# Shaping a minibinder for a murein transglycosylase

The target is a murein transglycosylase from Nitrospirota, or possibly one domain of it.

Target sequence: MNKVLSIIIGVTLFSSPLFANEDPFCFSEGGAKYDIDPMLLQVISKVESNHNNEALNYNSNGTFDFCHMQINSGNYRSLGHEKWMSIADPCKCTKVGAEILKKCIEKHGYVWEAVGCYNAVSKGKRIKYAWKVFNELKRTYAAQNK

Starting binder, 76 residues: QENLFNLLKDAFLSMPFTFNSKELKKDFKLFKTIFKSVIDELKKSNGSHHHHHHSDDDDDDDDDEILDMFEEFLNE

Folding the sequences together gives this model.
């Protein structure tokens, strides 16, 4: 009796994530807040850092990119100190990344150029980035439909 | 030839997001067909004569990479 109940409780504790809020990256919440599909945020994070919230990359212009969404330190001035420091938290990193992407969407529309705008200014670099995200999205859906 | 490639680039950038898996598969198949037609036409021009000189700016380097990425997509 007690051993069967203990096994059920143990399985429930491990199996709960499907219905619990087990998204420490808050892709669903960040997407809802900025009217962006959460899958796009997941795929951008995959492309930028492979979902590594400790990713840190230095740029030649003296800036750096940090967290799983690779938020550029040039955003410090517009974000402010408290919001910038908060991106060490993966959920806040997602929300700041979604806010930046939303500004690109407001400029270009809900089109792939807005995705390129997240990463780059020049058209050629925007196409390369957007294409990487597009293909990662394709791979994600192919894996889900196997 | 470059006009056709520029049209393909602009068509991609102007494509709306889609996250419905059925629509996404349809979009991938459509773009694969269009990209193949464009790439085949570009190869036909290159096969005719390839003494064409490219500009040395950053956009030309990006175009070569973009073309390679499109060709990889056709083979997936």
């Amino acid at each position: 009796m007690n051993k069967v109940l203990s096994i059920i409780i143990g399985v429930t504790l491990f199996s709960s994530p499907l219905f619990a809020n087990e998204d420490p990256f808050c892709f669903s919440e960040g997407g809802a807040k900025y009217d962006i599909d959460p899958m796009l945020l997941q795929v951008i994070s995959k492309v930028e850092s492979n979902h590594n919230n400790e990713a840190l990359n230095y740029n030649s212009n003296g800036t750096f990119d940090f967290c799983h969404m690779q938020i550029n330190s040039g955003n410090y001035r517009s974000l402010g100190h408290e919001k910038w420091m908060s991106i060490a938290d993966p959920c806040k990193c997602t929300k700041v990344g979604a806010e930046i992407l939303k500004k690109c969407i407001e400029k270009h529309g809900y089109v792939w150029e807005a995705v390129g705008c997240y990463n780059a200014v020049s058209k050629g670099k925007r196409i390369k980035y957007a294409w990487k995200v597009f293909n990662e999205l394709k791979r994600t859906y192919a894996a889900q439909n196997k | 030839q470059e006009n056709l490639f520029n049209l393909l680039k602009d068509a991609f950038l102007s494509m709306p997001f889609t996250f419905n898996s059925k629509e996404l598969k349809k979009d991938f198949k459509l773009f694969k067909t269009i990209f193949k037609s464009v790439i085949d036409e570009l190869k036909k021009s290159n096969g005719s004569h390839h003494h064409h000189h490219h500009s040395d700016d950053d956009d030309d380097d990006d175009d070569d990479e973009i073309l390679d990425m499109f060709e990889e997509f056709l083979n997936e």

The target's site is largely helical. It combines hydrophobic residues (L40, W112, I127, W131, F134, L137, Y141) with lysines (K123, K125, K128, K138) and a loop carrying Y110 and V111. The binder meets it with three helices and the loop joining the first two.

Nothing here is measured: every structure and outcome is a computational prediction. Each step applies mutations to the baseline, the best binder so far.

## Step 1

After F17→Y, F70→D and E76→D, does binding go down?

Result: Yes, it is predicted to go down. In the binder's loop, Y17 adds a hydrogen bond to target D37 but leaves I105, V111 and V115. D70 in helix 3 loses target W131, and the shorter terminal D76 loses the salt bridge to target K138. The pose also shifts. The baseline stands.

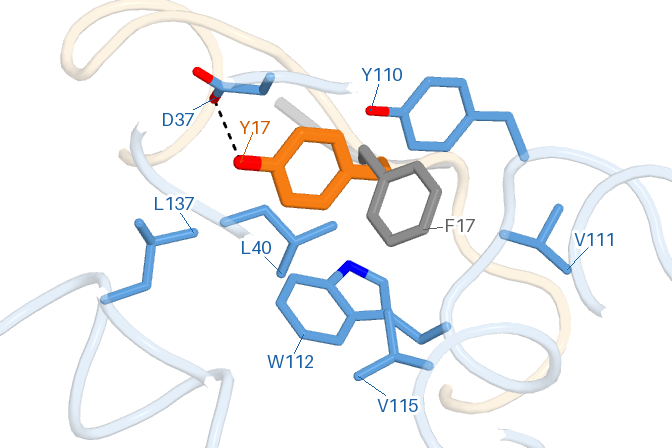
F17→Y near target D37, L40 and W112, with the old side chain gray, the new one orange and target residues blue. Throughout, dashed lines are the polar contacts of just the one model drawn; only those that persist from model to model count as bonds in the text.

## Step 2

Would M15→Y and S21→K tighten or loosen the grip on the target?

Result: Tighten it, by prediction. Loop residue Y15 keeps its backbone hydrogen bond and packing with target W112 but gives up F134. K21 in helix 2 rests on target Y141, as serine did, and binder F19 gains target M39. These small changes do not clearly explain the gain. Both mutations enter the baseline.

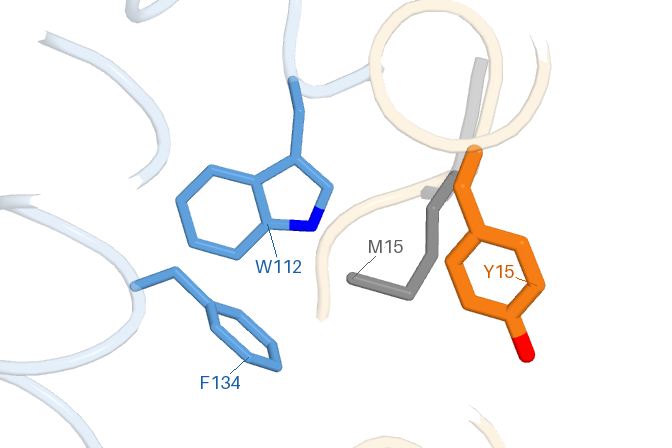
M15→Y beside target W112 and F134.

## Step 3

Does the variant with F12→N and S14→Q bind more tightly than the baseline?

Result: No, less tightly in the model. In helix 1, F12 nestles among target W112, A130, W131 and F134, whereas the small, polar N12 reaches only W131. Q14 adds a hydrogen bond to target E113, which probably cannot repay the lost hydrophobic packing. Neither mutation is kept.

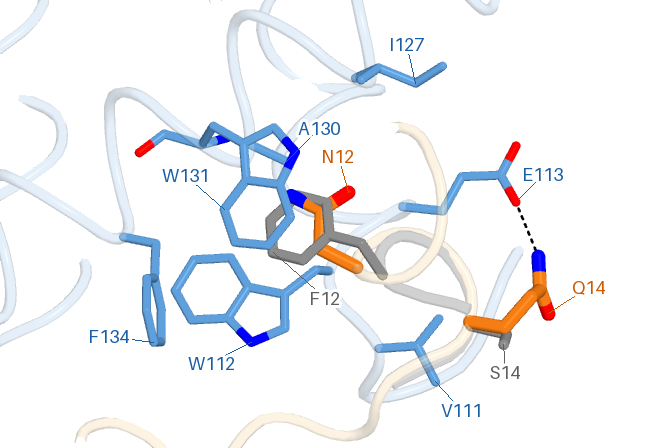
F12→N and S14→Q near target W112, E113, W131 and F134.

## Step 4

Do Y15→L, F17→A and F28→E weaken or strengthen the association?

Result: They are predicted to weaken it. L15 and A17 retain their backbone hydrogen bonds, but L15 stops packing against target W112, and A17 falls short of target L40, I105 and V115. In helix 2, E28 trades target F134 for a salt bridge to K138. No single cause is isolated, and the baseline stays.

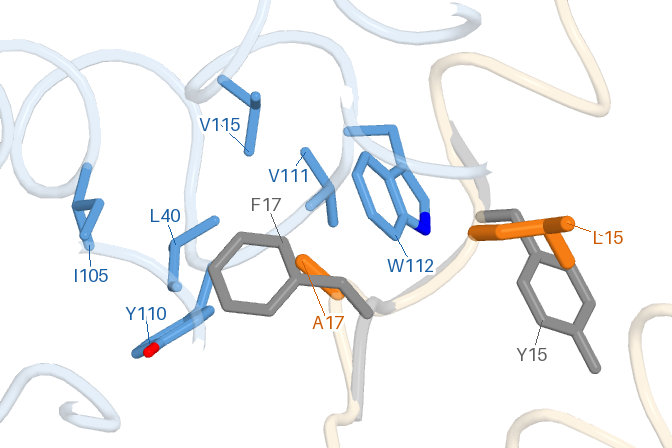
F17→A and Y15→L near target L40, Y110 and W112.

## Step 5

What do Y15→F, F17→W and F70→L do to complex formation?

Result: It is predicted to be disfavored. F15 and L70 keep their target partners, W112 and W131, and the larger W17 adds target A114. Elsewhere, binder E76 loses its salt bridge, and binder D62 and I66 leave target G124, so changes beyond the mutated positions may matter. The set is dropped.

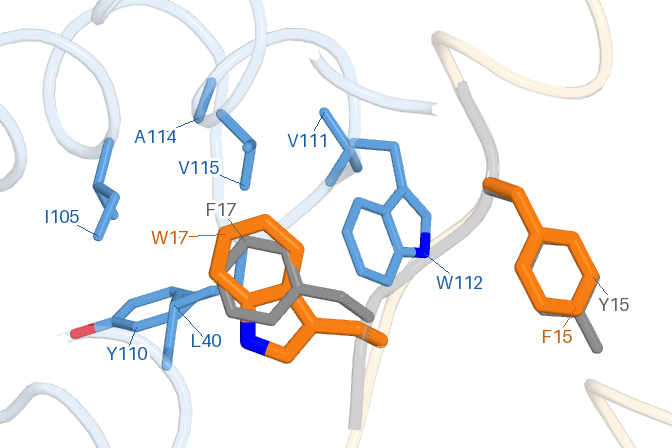
F17→W and Y15→F near target Y110, W112 and A114.

## Step 6

Does binding fall after L13→A, F19→L and F70→W?

Result: No, predicted binding stays about level. A13 in helix 1 sheds packing with target E113 and K123 but holds its backbone hydrogen bonds to W112 and E113. Loop residue L19 preserves the phenylalanine's contacts, and W70 still lies against target W131. The baseline is unchanged.

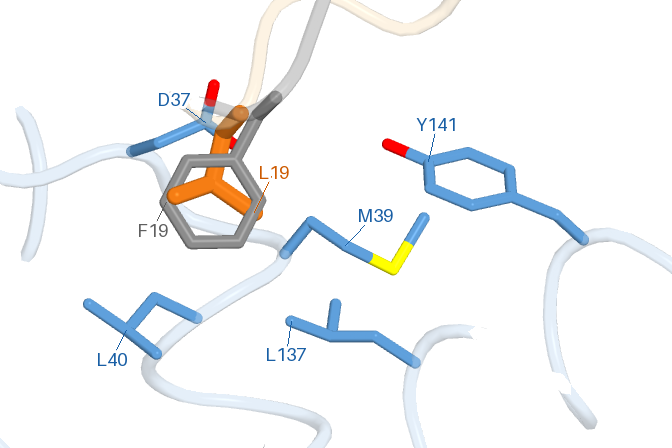
F19→L among target D37, M39, L40, L137 and Y141.

## Step 7

Would F31→H, E65→V and E76→D tighten or loosen the grip?

Result: Loosen it greatly, in the prediction. H31 in helix 2 still meets target F134, though with a more polar ring. V65 in helix 3 cannot form a salt bridge to target K128, and D76 only grazes target K138. Losing these charge pairs plausibly contributes. None is kept.

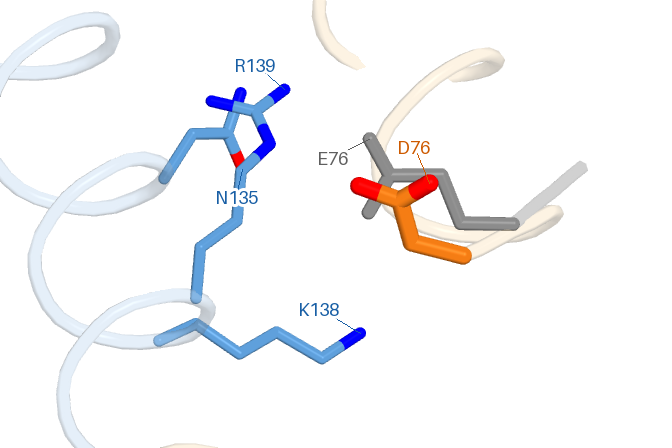
E76→D near target N135, K138 and R139.

## Step 8

With F19→I, F31→E and F70→L, does the binder hold more tightly than the baseline?

Result: No, it is predicted to hold far less tightly. No reliable pose emerges, so the new contacts are unknown. The original rings lie against hydrophobic target residues: F19 on L40 and L137, F31 on F134, and F70 on W131. A branched I19 or charged E31 may fit such surfaces badly. The baseline stands.

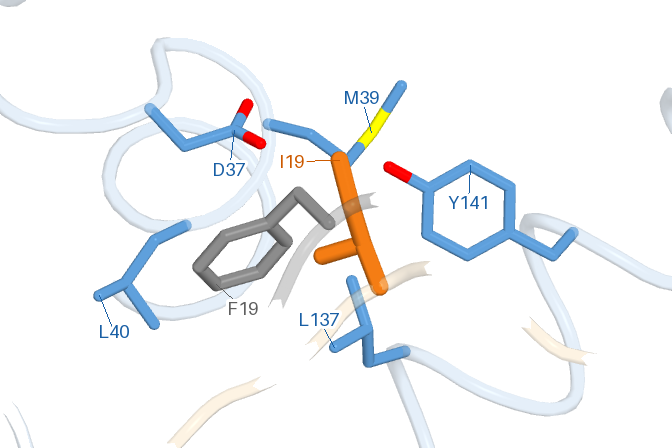
F19→I near target M39, L40, L137 and Y141.

## Step 9

Do K9→E and F73→L weaken or strengthen the association?

Result: They weaken it in the model. E9 in helix 1 keeps target I127 despite the reversed charge. L73 in helix 3 holds target W131 and K138 but loses F134, while binder I66 leaves target K128. Thinner packing is one possible cause. Both are discarded.

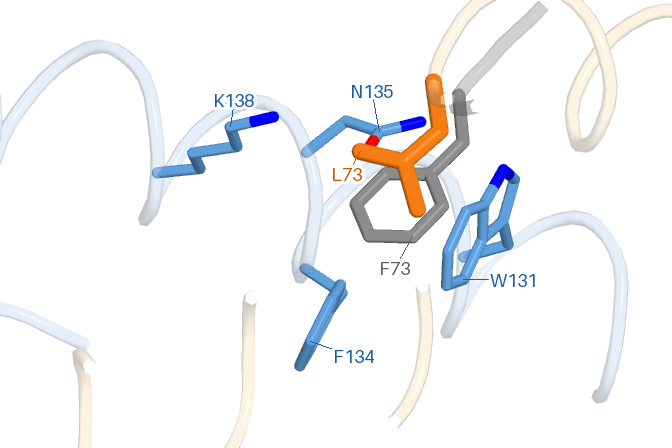
F73→L near target W131, F134 and K138.

## Step 10

How do F12→I, S14→D and F73→H affect complex formation?

Result: It is predicted to be strongly disfavored, with no dependable pose. Both phenylalanines lie against target W131 and F134 in the baseline. Isoleucine lacks their flat ring and histidine is more polar, so either may suit that aromatic patch poorly. The baseline stays.

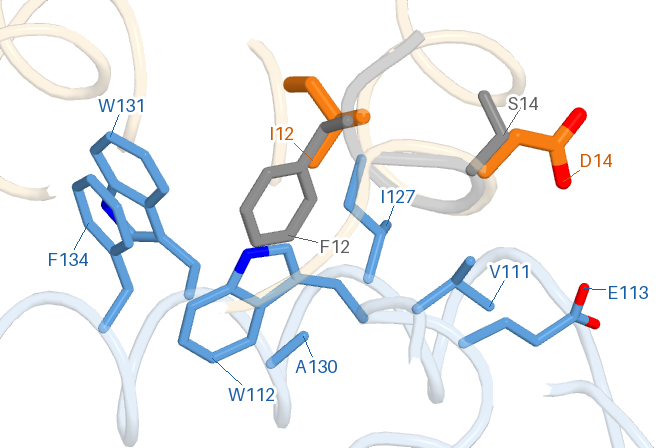
F12→I and S14→D near target W112, E113, W131 and F134.

## Step 11

After K21→G and L24→F, does binding go down?

Result: Yes, predicted binding goes down. In helix 2, F24 adds target F134 and K138 to the leucine's partners, L137 and Y141. G21, however, scarcely reaches Y141, and glycine tends to destabilize helices, which may outweigh the added packing. Neither is carried forward.

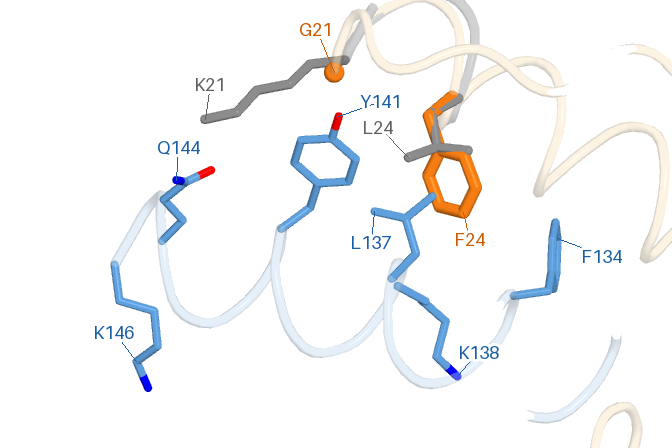
L24→F and K21→G near target F134, L137, K138 and Y141.

## Step 12

Would K21→R and F70→R tighten or loosen the grip?

Result: They are expected to loosen it. R21 merely brushes target Y141, and R70 loses target W131. Binder D62 and E65 also lose their salt bridges to target K128, suggesting that a positive charge at position 70 unsettles helix 3. The baseline stands.

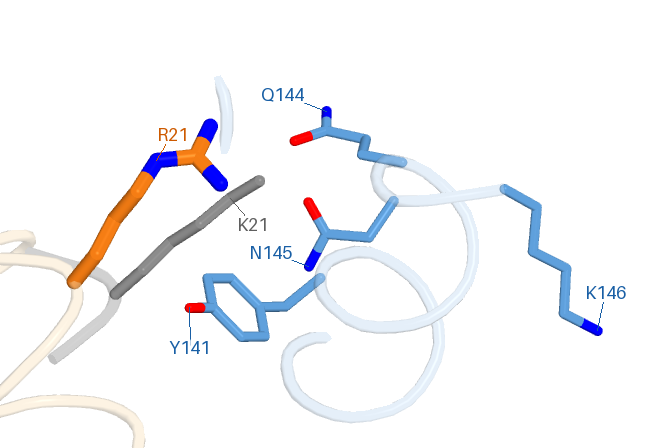
K21→R near target Y141, Q144 and N145.

## Step 13

Does the variant with F28→E and D58→E bind more tightly than the baseline?

Result: Yes, more tightly by prediction. E28 again exchanges target F134 for a salt bridge to K138, and binder L24 now reaches F134. E58 in helix 3, like the aspartate, has no lasting target contact. The charge pair is the likelier explanation, though it is not isolated and does not rescue step 4. Both mutations join the baseline.

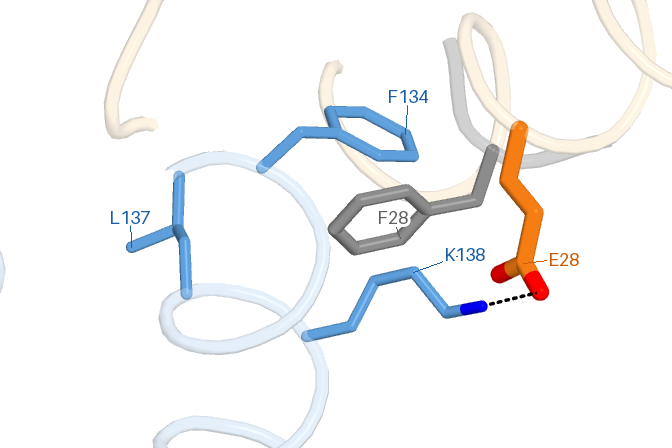
F28→E near target F134, L137 and K138.

## Step 14

Do F12→Q and P16→E weaken or strengthen the association?

Result: They are predicted to weaken it severely, leaving no trustworthy pose. Polar glutamine replaces a ring lodged among target W112, I127, A130 and W131. P16 only skims the target, but losing proline may make the binder's loop floppier. Both are dropped.

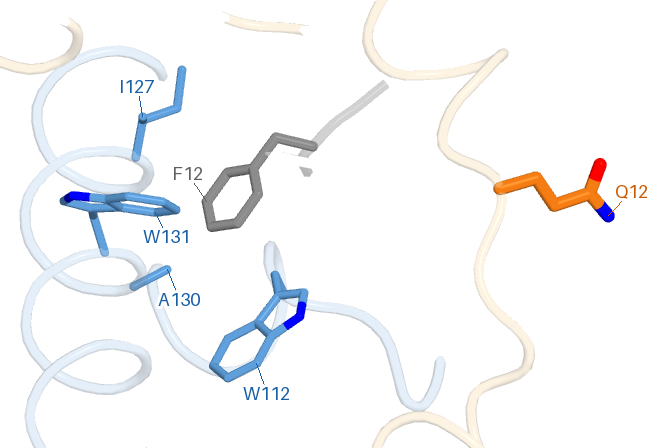
F12→Q laid onto the earlier design's pose, among target W112, I127, A130 and W131.

## Step 15

What do F12→H and K21→A do to complex formation?

Result: It is predicted to be heavily disfavored, and the pose is uncertain. Histidine offers a ring, but perhaps one too small and polar for F12's pocket. Alanine removes the lysine that rests on target Y141 and, in this baseline, hydrogen-bonds to target N145. The baseline is retained.

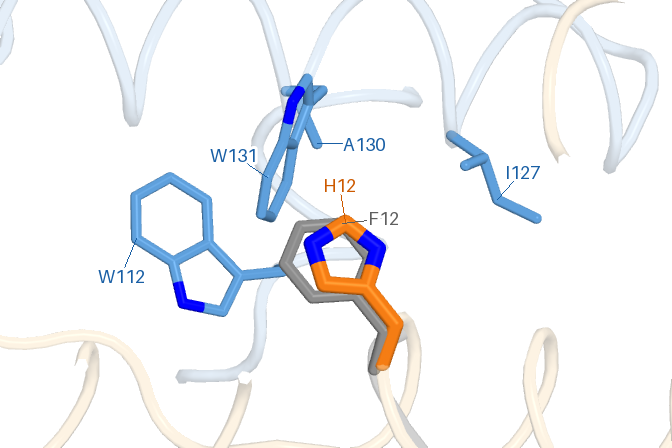
F12→H among target W112, I127, A130 and W131.

## Step 16

Does binding fall after F17→A, K32→R and F70→W?

Result: No, predicted binding rises instead. A17 gives up target L40 and V115 but keeps its backbone hydrogen bond to Y110. Binder F19 gains target Y110 and W112, perhaps filling the vacated space. W70 spans target I127 as well as W131. R32 in helix 2 comes near target K138, a like charge and no obvious help.

F17→A and F70→W appear in steps 4 and 6 without a gain, so context seems to matter. All three mutations enter the baseline.

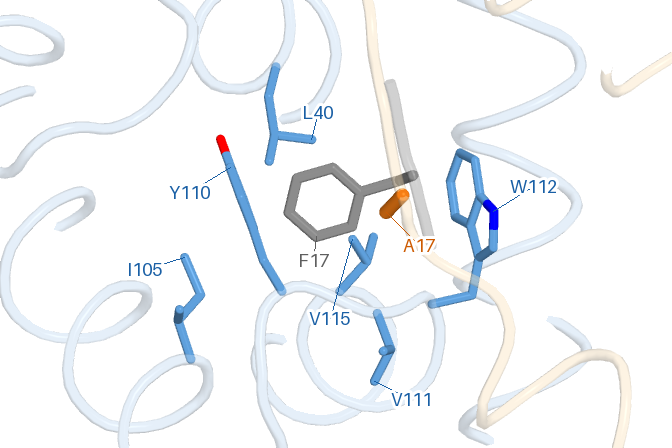
F17→A near target L40, Y110, W112 and V115.

## Step 17

Would M69→E and W70→M tighten or loosen the grip?

Result: Loosen it sharply, in the model. In helix 3, E69 loses target K128 and hardly reaches W131, while M70 holds neither target I127 nor W131. Uncovering this hydrophobic surface is the likely cost. Neither is kept.

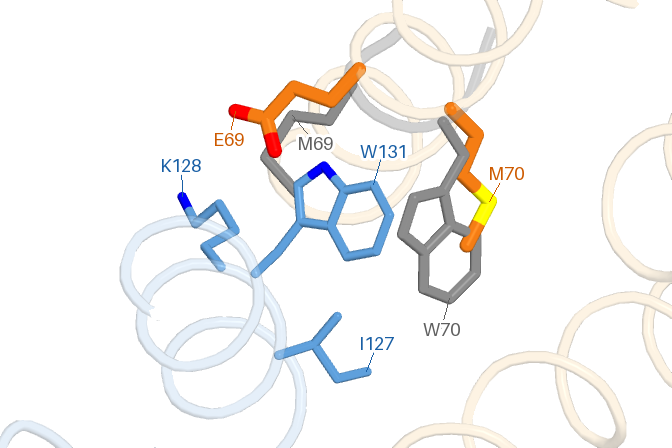
M69→E and W70→M near target I127, K128 and W131.

## Step 18

With F12→D and F19→I, does the binder hold more tightly than the baseline?

Result: No, it is predicted to hold far less tightly, with no credible pose. Aspartate brings charge to F12's hydrophobic pocket, and isoleucine replaces a ring spanning target L40, Y110, W112 and L137. Either could be responsible. The baseline stands.

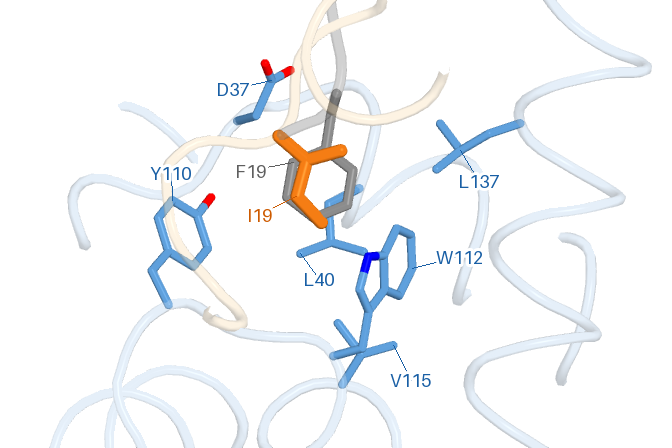
F19→I laid onto the earlier design's pose, near target L40, Y110, W112 and L137.

## Step 19

Do L13→A, L24→F and K25→F weaken or strengthen the association?

Result: Neither, to any clear degree, in the prediction. A13 loses packing with target E113, K123 and R126 but again keeps its backbone hydrogen bonds. F24 matches the leucine's contacts, and neighboring F25 newly reaches target K138 and Y141. Gains and losses may cancel. The baseline stays.

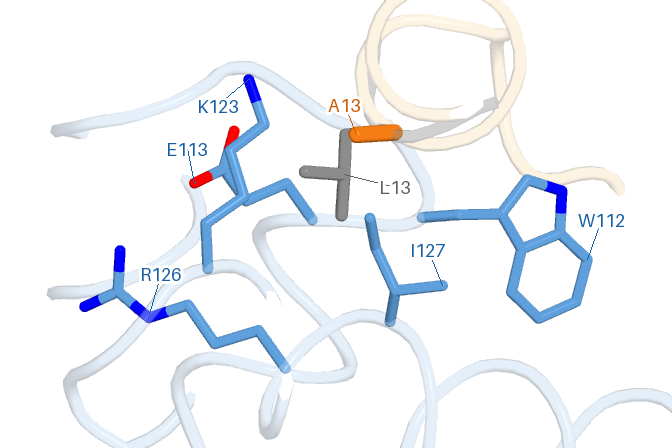
L13→A near target W112, E113, K123, R126 and I127.

## What this target wants from a binder

The best design comes from step 16 and carries M15→Y, F17→A, S21→K, F28→E, K32→R, D58→E and F70→W. It is predicted to bind far better than the start, with a confidently modelled interface.

Final sequence: QENLFNLLKDAFLSYPATFNKKELKKDEKLFRTIFKSVIDELKKSNGSHHHHHHSDDEDDDDDDEILDMWEEFLNE

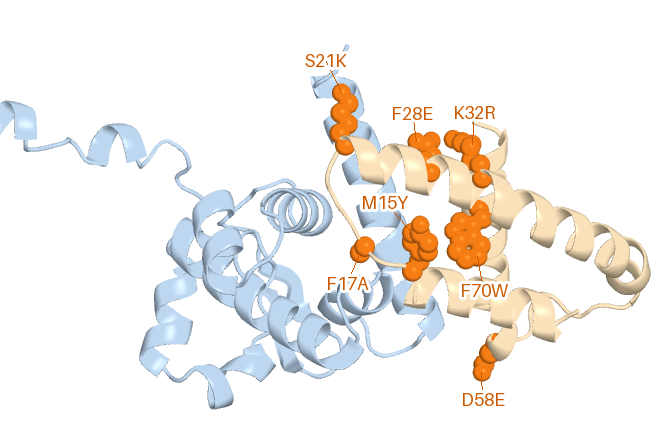
The final complex, with the target pale blue, the binder pale orange and side chains that differ from the start as orange spheres.

Because mutations always come in groups, advice on single positions is inference. The predictions favor a hydrophobic center, with binder F12 between target W112 and W131, and binder F31, M69, W70 and F73 around target W131. Position 19 suits phenylalanine and tolerates leucine in the one setting tried. Binder positions 13, 15 and 17 hydrogen-bond through their backbone to the target's Y110–E113 stretch, and 13 and 17 can be as small as alanine in the right context.

At the rim, the predictions favor binder K21 against target Y141, and acidic side chains facing target lysines: binder E28 and E76 toward K138, and D62 and E65 toward K128.

They disfavor variants that replace F12, put isoleucine at 19, shorten E76, or place polar or charged side chains at 31, 69 or 70. Extra bulk at 17 or 24 brings no predicted gain.